# Sequence changes in a two-helix minibinder against a tail protein

The target is a tail protein, or possibly one domain of it. Its binding site is made mostly of β-strands, with loops at the margins, and mixes exposed hydrophobic side chains with polar and acidic ones. The binder is a 63-residue miniprotein that lays two helices across this surface.

Target sequence: MAIGDVYADIQSIGAGSYLDIQPAAGSEAVIHNVYHEGGVEIYRYDGVNNLLFATAIDAGVYAYYAFHVNNTDRIRIKNTESAAKLIGFDGIYTKVT

Starting binder: DADRFIQRDRNRFEKIVDNSVKDLKVALGIEDPDEEKELRKDVRKAFKKNLKKIEAKVRRLSQ

The two are predicted to dock like this:
């Protein structure tokens, strides 16, 4: 894993469960896009506080953002639907140790 | 629909590349236009490889 590597994933996330966008310790990334198949709540988590900052009630894309994340200060995306839904993201590593 | 997870739209793909190059220029301290051009080429290649990976995974998860 190196600076300039793509940081991306997609997963089937169960009802009420989270996709956790957490790079390894010592790594940082910028997340540009979040893709969701159904309703979601998007949280910033700093190791203590879990702060809701975005919601959606249907399928969509949060496109062209710049969410800076590291191992402790990161993004969590909750599937608020009653069935499993696809949630994904992409971004780029800007620091690796 | 699973199509939203696949970045085939040329304009969206190039915007993602643009944003990534911007972030990497800051991280790597790149200011030379020729170095930036090579960085962009590498970033574009990396996202093209990622697109193929994501297409395969979306197909598996959608079954």
């Amino acid at each position: 894993m190196a600076i300039g590597d793509v940081y991306a994933d997609i997963q089937s996330i169960g009802a009420g469960s989270y996709l956790d966008i957490q790079p390894a310790a010592g790594s940082e990334a910028v997340i540009h896009n979040v893709y969701h198949e159904g309703g979601v709540e998007i949280y910033r988590y700093d190791g203590v506080n879990n702060l809701l900052f975005a919601t959606a009630i249907d399928a969509g894309v949060y496109a062209y953002y710049a969410f800076h994340v590291n191992n402790t200060d990161r993004i969590r995306i909750k599937n608020t639907e009653s069935a499993a839904k696809l949630i994904g993201f992409d971004g780029i590593y800007t620091k690796v140790t | 629909d699973a199509d939203r997870f696949i970045q085939r739209d040329r304009n969206r793909f190039e915007k993602i590349v643009d944003n990534s190059v911007k972030d990497l220029k800051v991280a790597l301290g790149i200011e030379d236009p020729d170095e930036e051009k090579e960085l962009r080429k590498d970033v574009r290649k990396a996202f093209k490889k990622n697109l193929k990976k994501i297409e395969a995974k979306v197909r598996r998860l959608s079954q």

All structures and all effects of mutations are inferred from computer predictions, not measured. Each mutation is made in the current lead, meaning the best binder so far, and judged against it.

## 1. L24M

Binder L24, on helix 1, rests against target G4 and I92. With methionine in its place, predicted affinity falls sharply, and the starting design remains the lead. The mutant cannot be placed reliably on the target. Branched leucine probably fills the space over the glycine better than a longer, more flexible chain does.

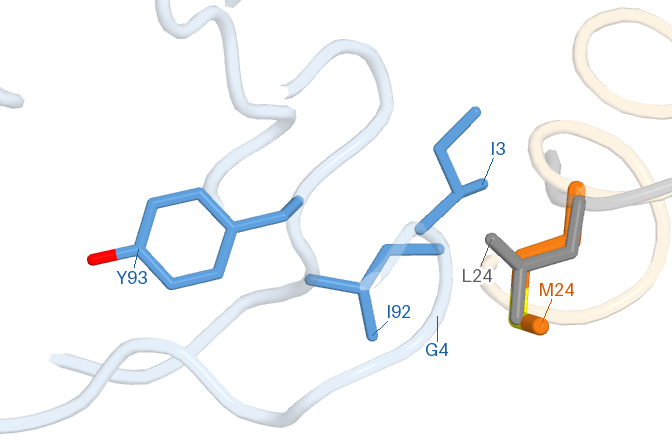
L24M beside target G4 and I92, with the old side chain in gray, the new one in orange and target residues in blue. Throughout, dashed lines are the polar contacts of just the one model drawn; a bond that most other predictions lack is treated as absent in the text.

## 2. F5H

Early in helix 1, binder F5 lies among target I10, Y35, H36, E37, L86, I87 and G88. Histidine here is predicted to be severely damaging, so phenylalanine stays. No dependable binding mode emerges. The smaller, more polar ring is presumably a poor partner for the hydrophobic side chains of this patch.

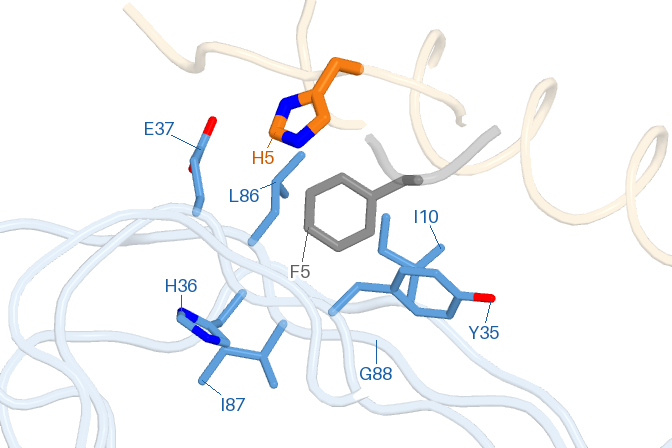
F5H, overlaid on the earlier design's pose, with target I10, Y35, H36, E37 and L86.

## 3. K15Y

Binder K15, midway along helix 1, leans on target Y64. The tyrosine mutant ranks higher and becomes the current lead.

The new ring only grazes target H32, but its neighbours engage: binder R12 meets target V61, and binder I16 settles against target H32 and D90. Meanwhile binder F5 leaves target I87 and G88, and binder Q7 loses its hydrogen bond to target Y35. The benefit may therefore be indirect, arising from how the helix sits.

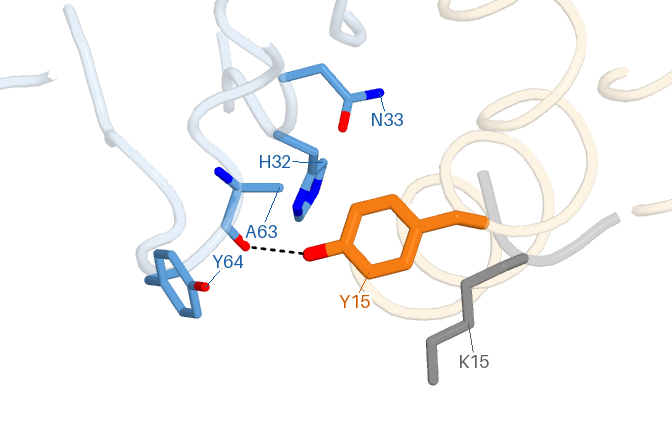
K15Y with target H32, N33, A63 and Y64.

## 4. F47V

On helix 2, binder F47 covers target V6, G91 and I92. Valine makes a far poorer predicted binder and is not kept. The modelled complex is too uncertain to read for contacts, but valine is likely too short to span this hydrophobic patch.

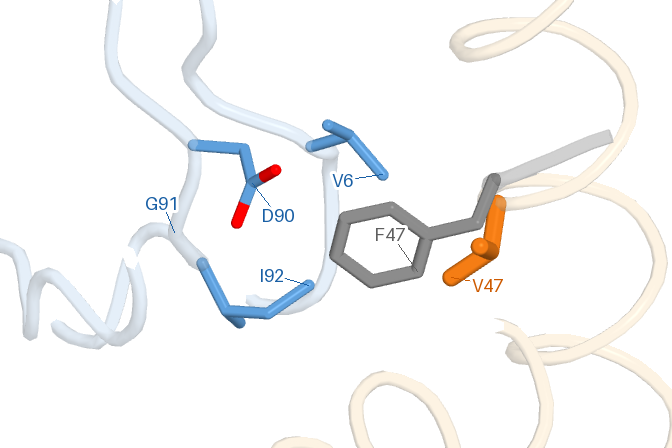
F47V with target V6, G91 and I92.

## 5. L61R

Near the end of helix 2, binder L61 touches target I10, Q11 and L86. Predicted binding is essentially unchanged by arginine, and the lead keeps leucine.

The arginine still lies against target L86, and adds a salt bridge to target E37 and a hydrogen bond to the backbone of target A84. Elsewhere, binder N11 and R12 reach target Y64 and binder L24 reaches target I3, while binder F5 loses target I10. The new interactions seem to offset the lost packing.

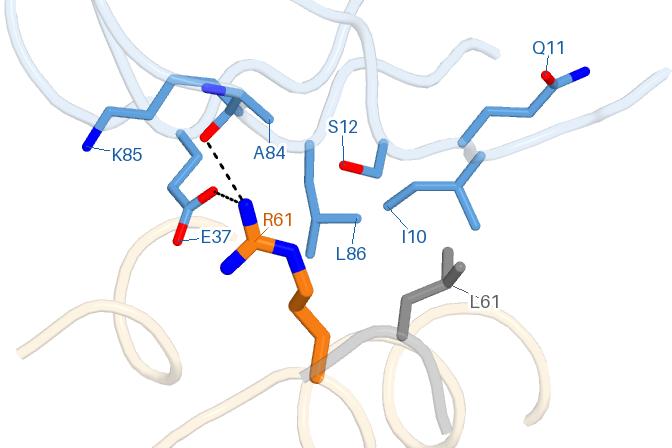
L61R with target I10, Q11, E37, A84 and L86.

## 6. Y15E

Binder Y15, in only glancing contact with target H32, becomes glutamate. Predicted affinity drops steeply, so tyrosine is retained.

The glutamate lies against target Y64 and hydrogen-bonds to it, while binder R12 loses target V61 and binder I16 loses target H32 and D90. This suggests that the seating that came with tyrosine is undone. A negative charge may also be unwelcome on a target that is acidic overall.

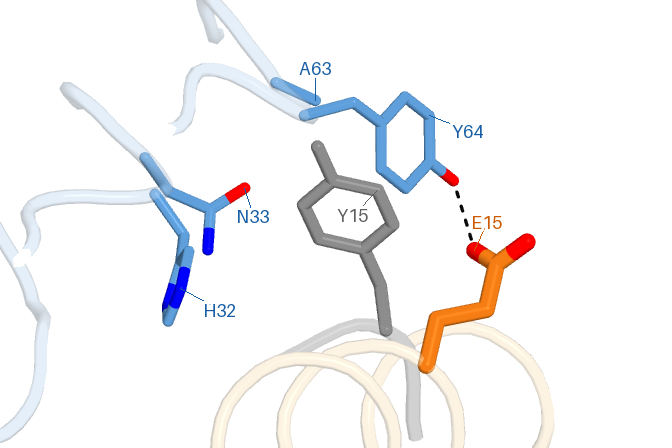
Y15E with target H32, N33, A63 and Y64.

## 7. F47W

Tryptophan enlarges the ring of binder F47, which sits over target V6, G91 and I92. The mutant ranks far lower and is set aside.

The indole contacts target V6, D90 and G91 but no longer I92, which binder D23 now touches. Binder I16 also loses target H32. The bulkier ring apparently cannot lie where phenylalanine does, and trades a hydrophobic neighbour for an acidic one.

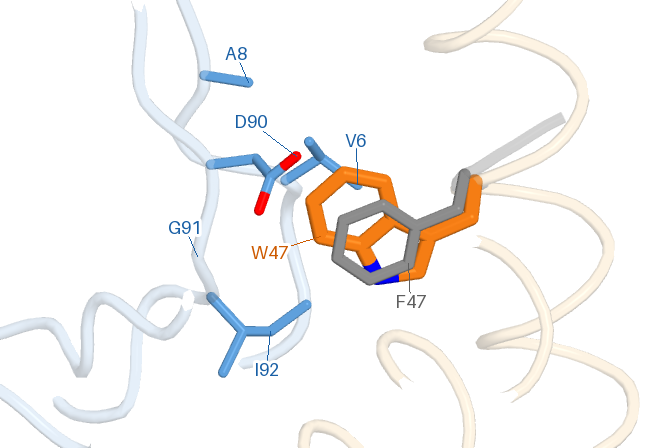
F47W with target V6, D90, G91 and I92.

## 8. Y15Q

Glutamine replaces binder Y15, the ring that brushes target H32. Predicted binding is reduced, and the lead stays as it is.

Like glutamate, glutamine contacts target Y64 and hydrogen-bonds to it. The same packing by binder R12 and I16 disappears, although I16 picks up target N33. Lysine, glutamate and glutamine all engage target Y64 and all rank below tyrosine, consistent with a less favorable seating of the helix. Glutamate's charge may explain its larger penalty.

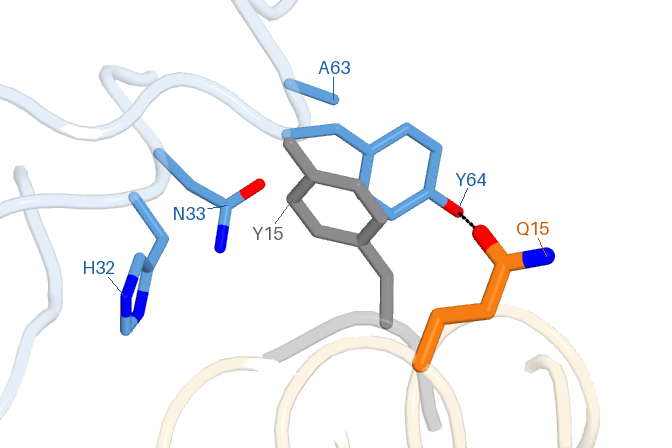
Y15Q with target H32, N33, A63 and Y64.

## 9. I54R

Binder I54, on helix 2, hardly reaches target I10. When it becomes arginine, predicted affinity rises, and the mutation joins K15Y in the current lead.

The arginine extends along target A8, I10 and D90 and forms a salt bridge with D90. It plausibly suits this mixed surface because its aliphatic stem covers the nonpolar residues while its charged tip pairs with the carboxylate.

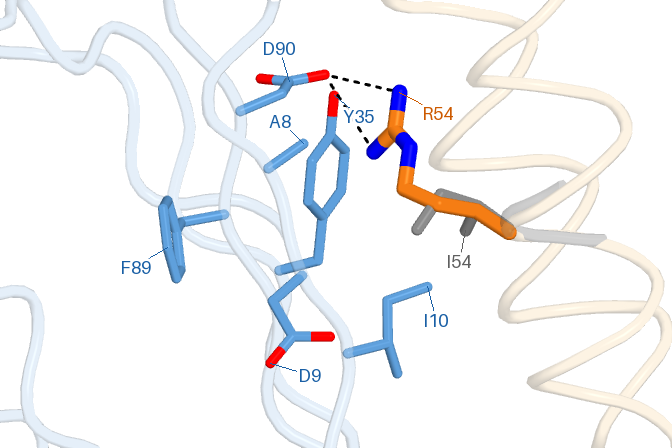
I54R with target A8, I10 and D90.

## 10. F47M

In the current lead, binder F47 contacts target V6 and I92. Changing it to methionine is predicted to be highly damaging, and the change is dropped. The mutant has no well-defined position on the target. With valine, tryptophan and methionine all far behind, the patch appears to need phenylalanine's particular size and flat shape as well as its hydrophobicity.

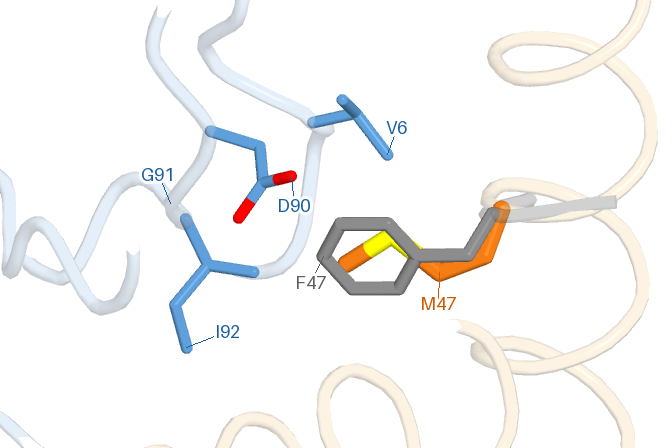
F47M with target V6, G91 and I92.

## 11. L24D

Aspartate takes the place of binder L24, which still lies on target G4 and I92. Predicted binding is greatly reduced, so leucine remains. There is no trustworthy arrangement to inspect, but burying a carboxylate against this nonpolar spot would be expected to strip away its water with little in return.

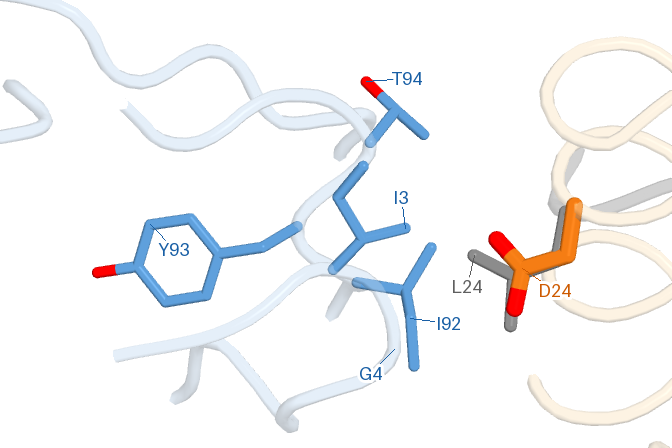
L24D, overlaid on the earlier design's pose, with target I3, G4 and I92.

## 12. D9M

The binder's D9, on helix 1, touches target Y35 and sits close to the like charge of target D90. Methionine is predicted to be advantageous, and it is carried forward with K15Y and I54R.

The new side chain keeps the contact with target Y35 and adds target I10, while binder F5 gains contact with target E37. Relief of charge repulsion and better hydrophobic packing probably both contribute, though this mutant cannot separate them.

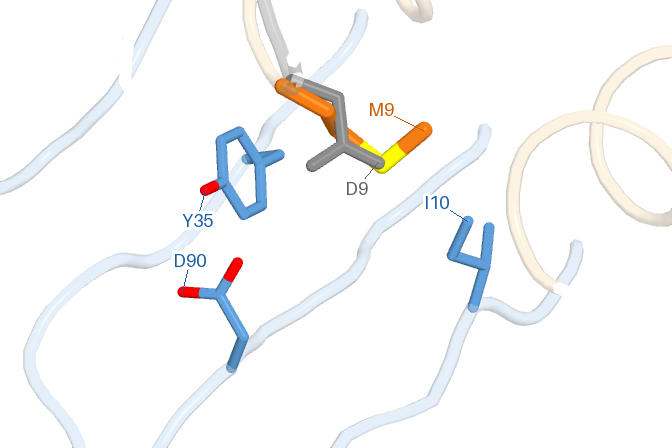
Binder D9M with target I10, Y35 and D90.

## 13. L24I

Binder L24, over target G4 and I92, is exchanged for its isomer isoleucine. The mutant ranks about level with the current lead and does not replace it.

Isoleucine touches the same residues, and binder D23 gains contact with target I92. Set beside methionine and aspartate, this suggests that the position needs a compact, branched hydrophobic side chain, with some freedom in where it branches.

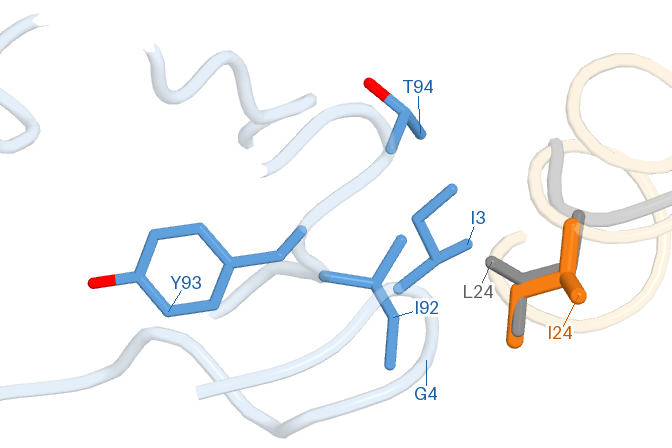
L24I with target I3, G4 and I92.

## 14. N19L

Binder N19, on helix 1, lies against target H32. Leucine is predicted to be tolerated, with no clear gain, so asparagine stays. The leucine meets the same histidine, which implies that this contact does not depend on the amide.

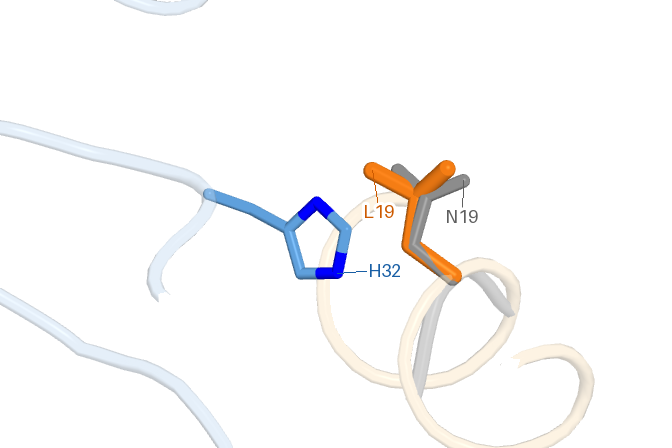
N19L with target H32.

## 15. I16T

Binder I16 sits against target H32 and D90, and threonine makes it smaller and more polar. Predicted affinity holds roughly steady, and the lead keeps isoleucine. The threonine gives up that packing and hydrogen-bonds to target N33, in what looks like an even exchange.

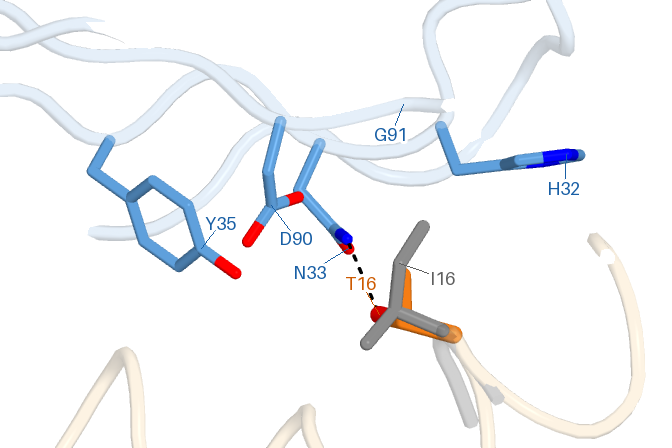
I16T with target H32, N33 and D90.

## 16. V58S

On helix 2, binder V58 contacts target I10. Serine leaves predicted binding about the same and is not adopted. It only skims target I10 and L86, while binder F5 regains target I87. The valine may be dispensable because several other binder side chains already surround target I10.

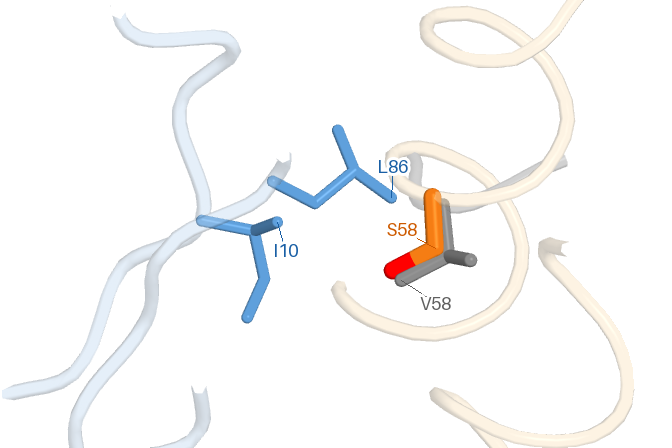
V58S with target I10 and L86.

## The resulting design and the target's preferences

The best design carries K15Y, I54R and D9M. It ranks far above the start, and its interface is predicted with confidence.

Final binder: DADRFIQRMRNRFEYIVDNSVKDLKVALGIEDPDEEKELRKDVRKAFKKNLKKREAKVRRLSQ

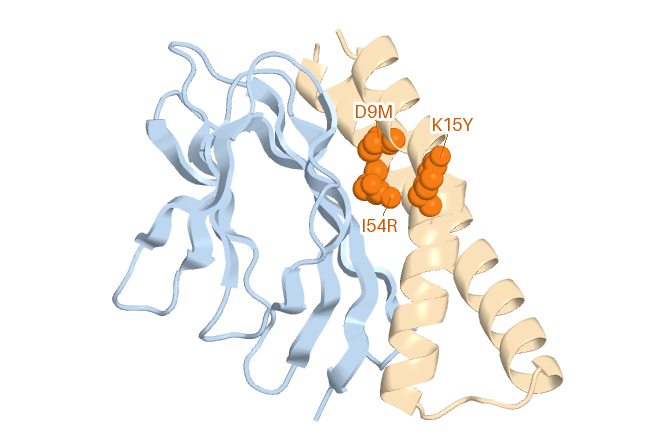
The whole final complex, with the target in pale blue, the binder in pale orange and the side chains that differ from the start as orange spheres.

The predictions favor well-fitted hydrophobic anchors at both ends of the site. At one end, binder position 5 prefers phenylalanine against target I10, Y35 and L86. At the other, the binder does best with leucine or isoleucine at 24, over target G4 and I92, and phenylalanine at 47, over target V6 and I92.

Between the anchors, predicted binding benefits from accommodating target D90, with arginine at binder position 54 to pair with it and uncharged methionine at 9 to pack nearby. Tyrosine is the best of the residues tried at binder position 15, apparently through its effect on neighbouring contacts. Binder positions 16, 19, 58 and 61 look more permissive, although each was tested with only one substitution.

The predictions argue against polar replacements at the anchors, a flexible methionine at binder position 24 or 47, and a smaller or larger side chain at 47. They also disfavor glutamate or glutamine at binder position 15, even though both form a hydrogen bond, and an acidic side chain close to target D90.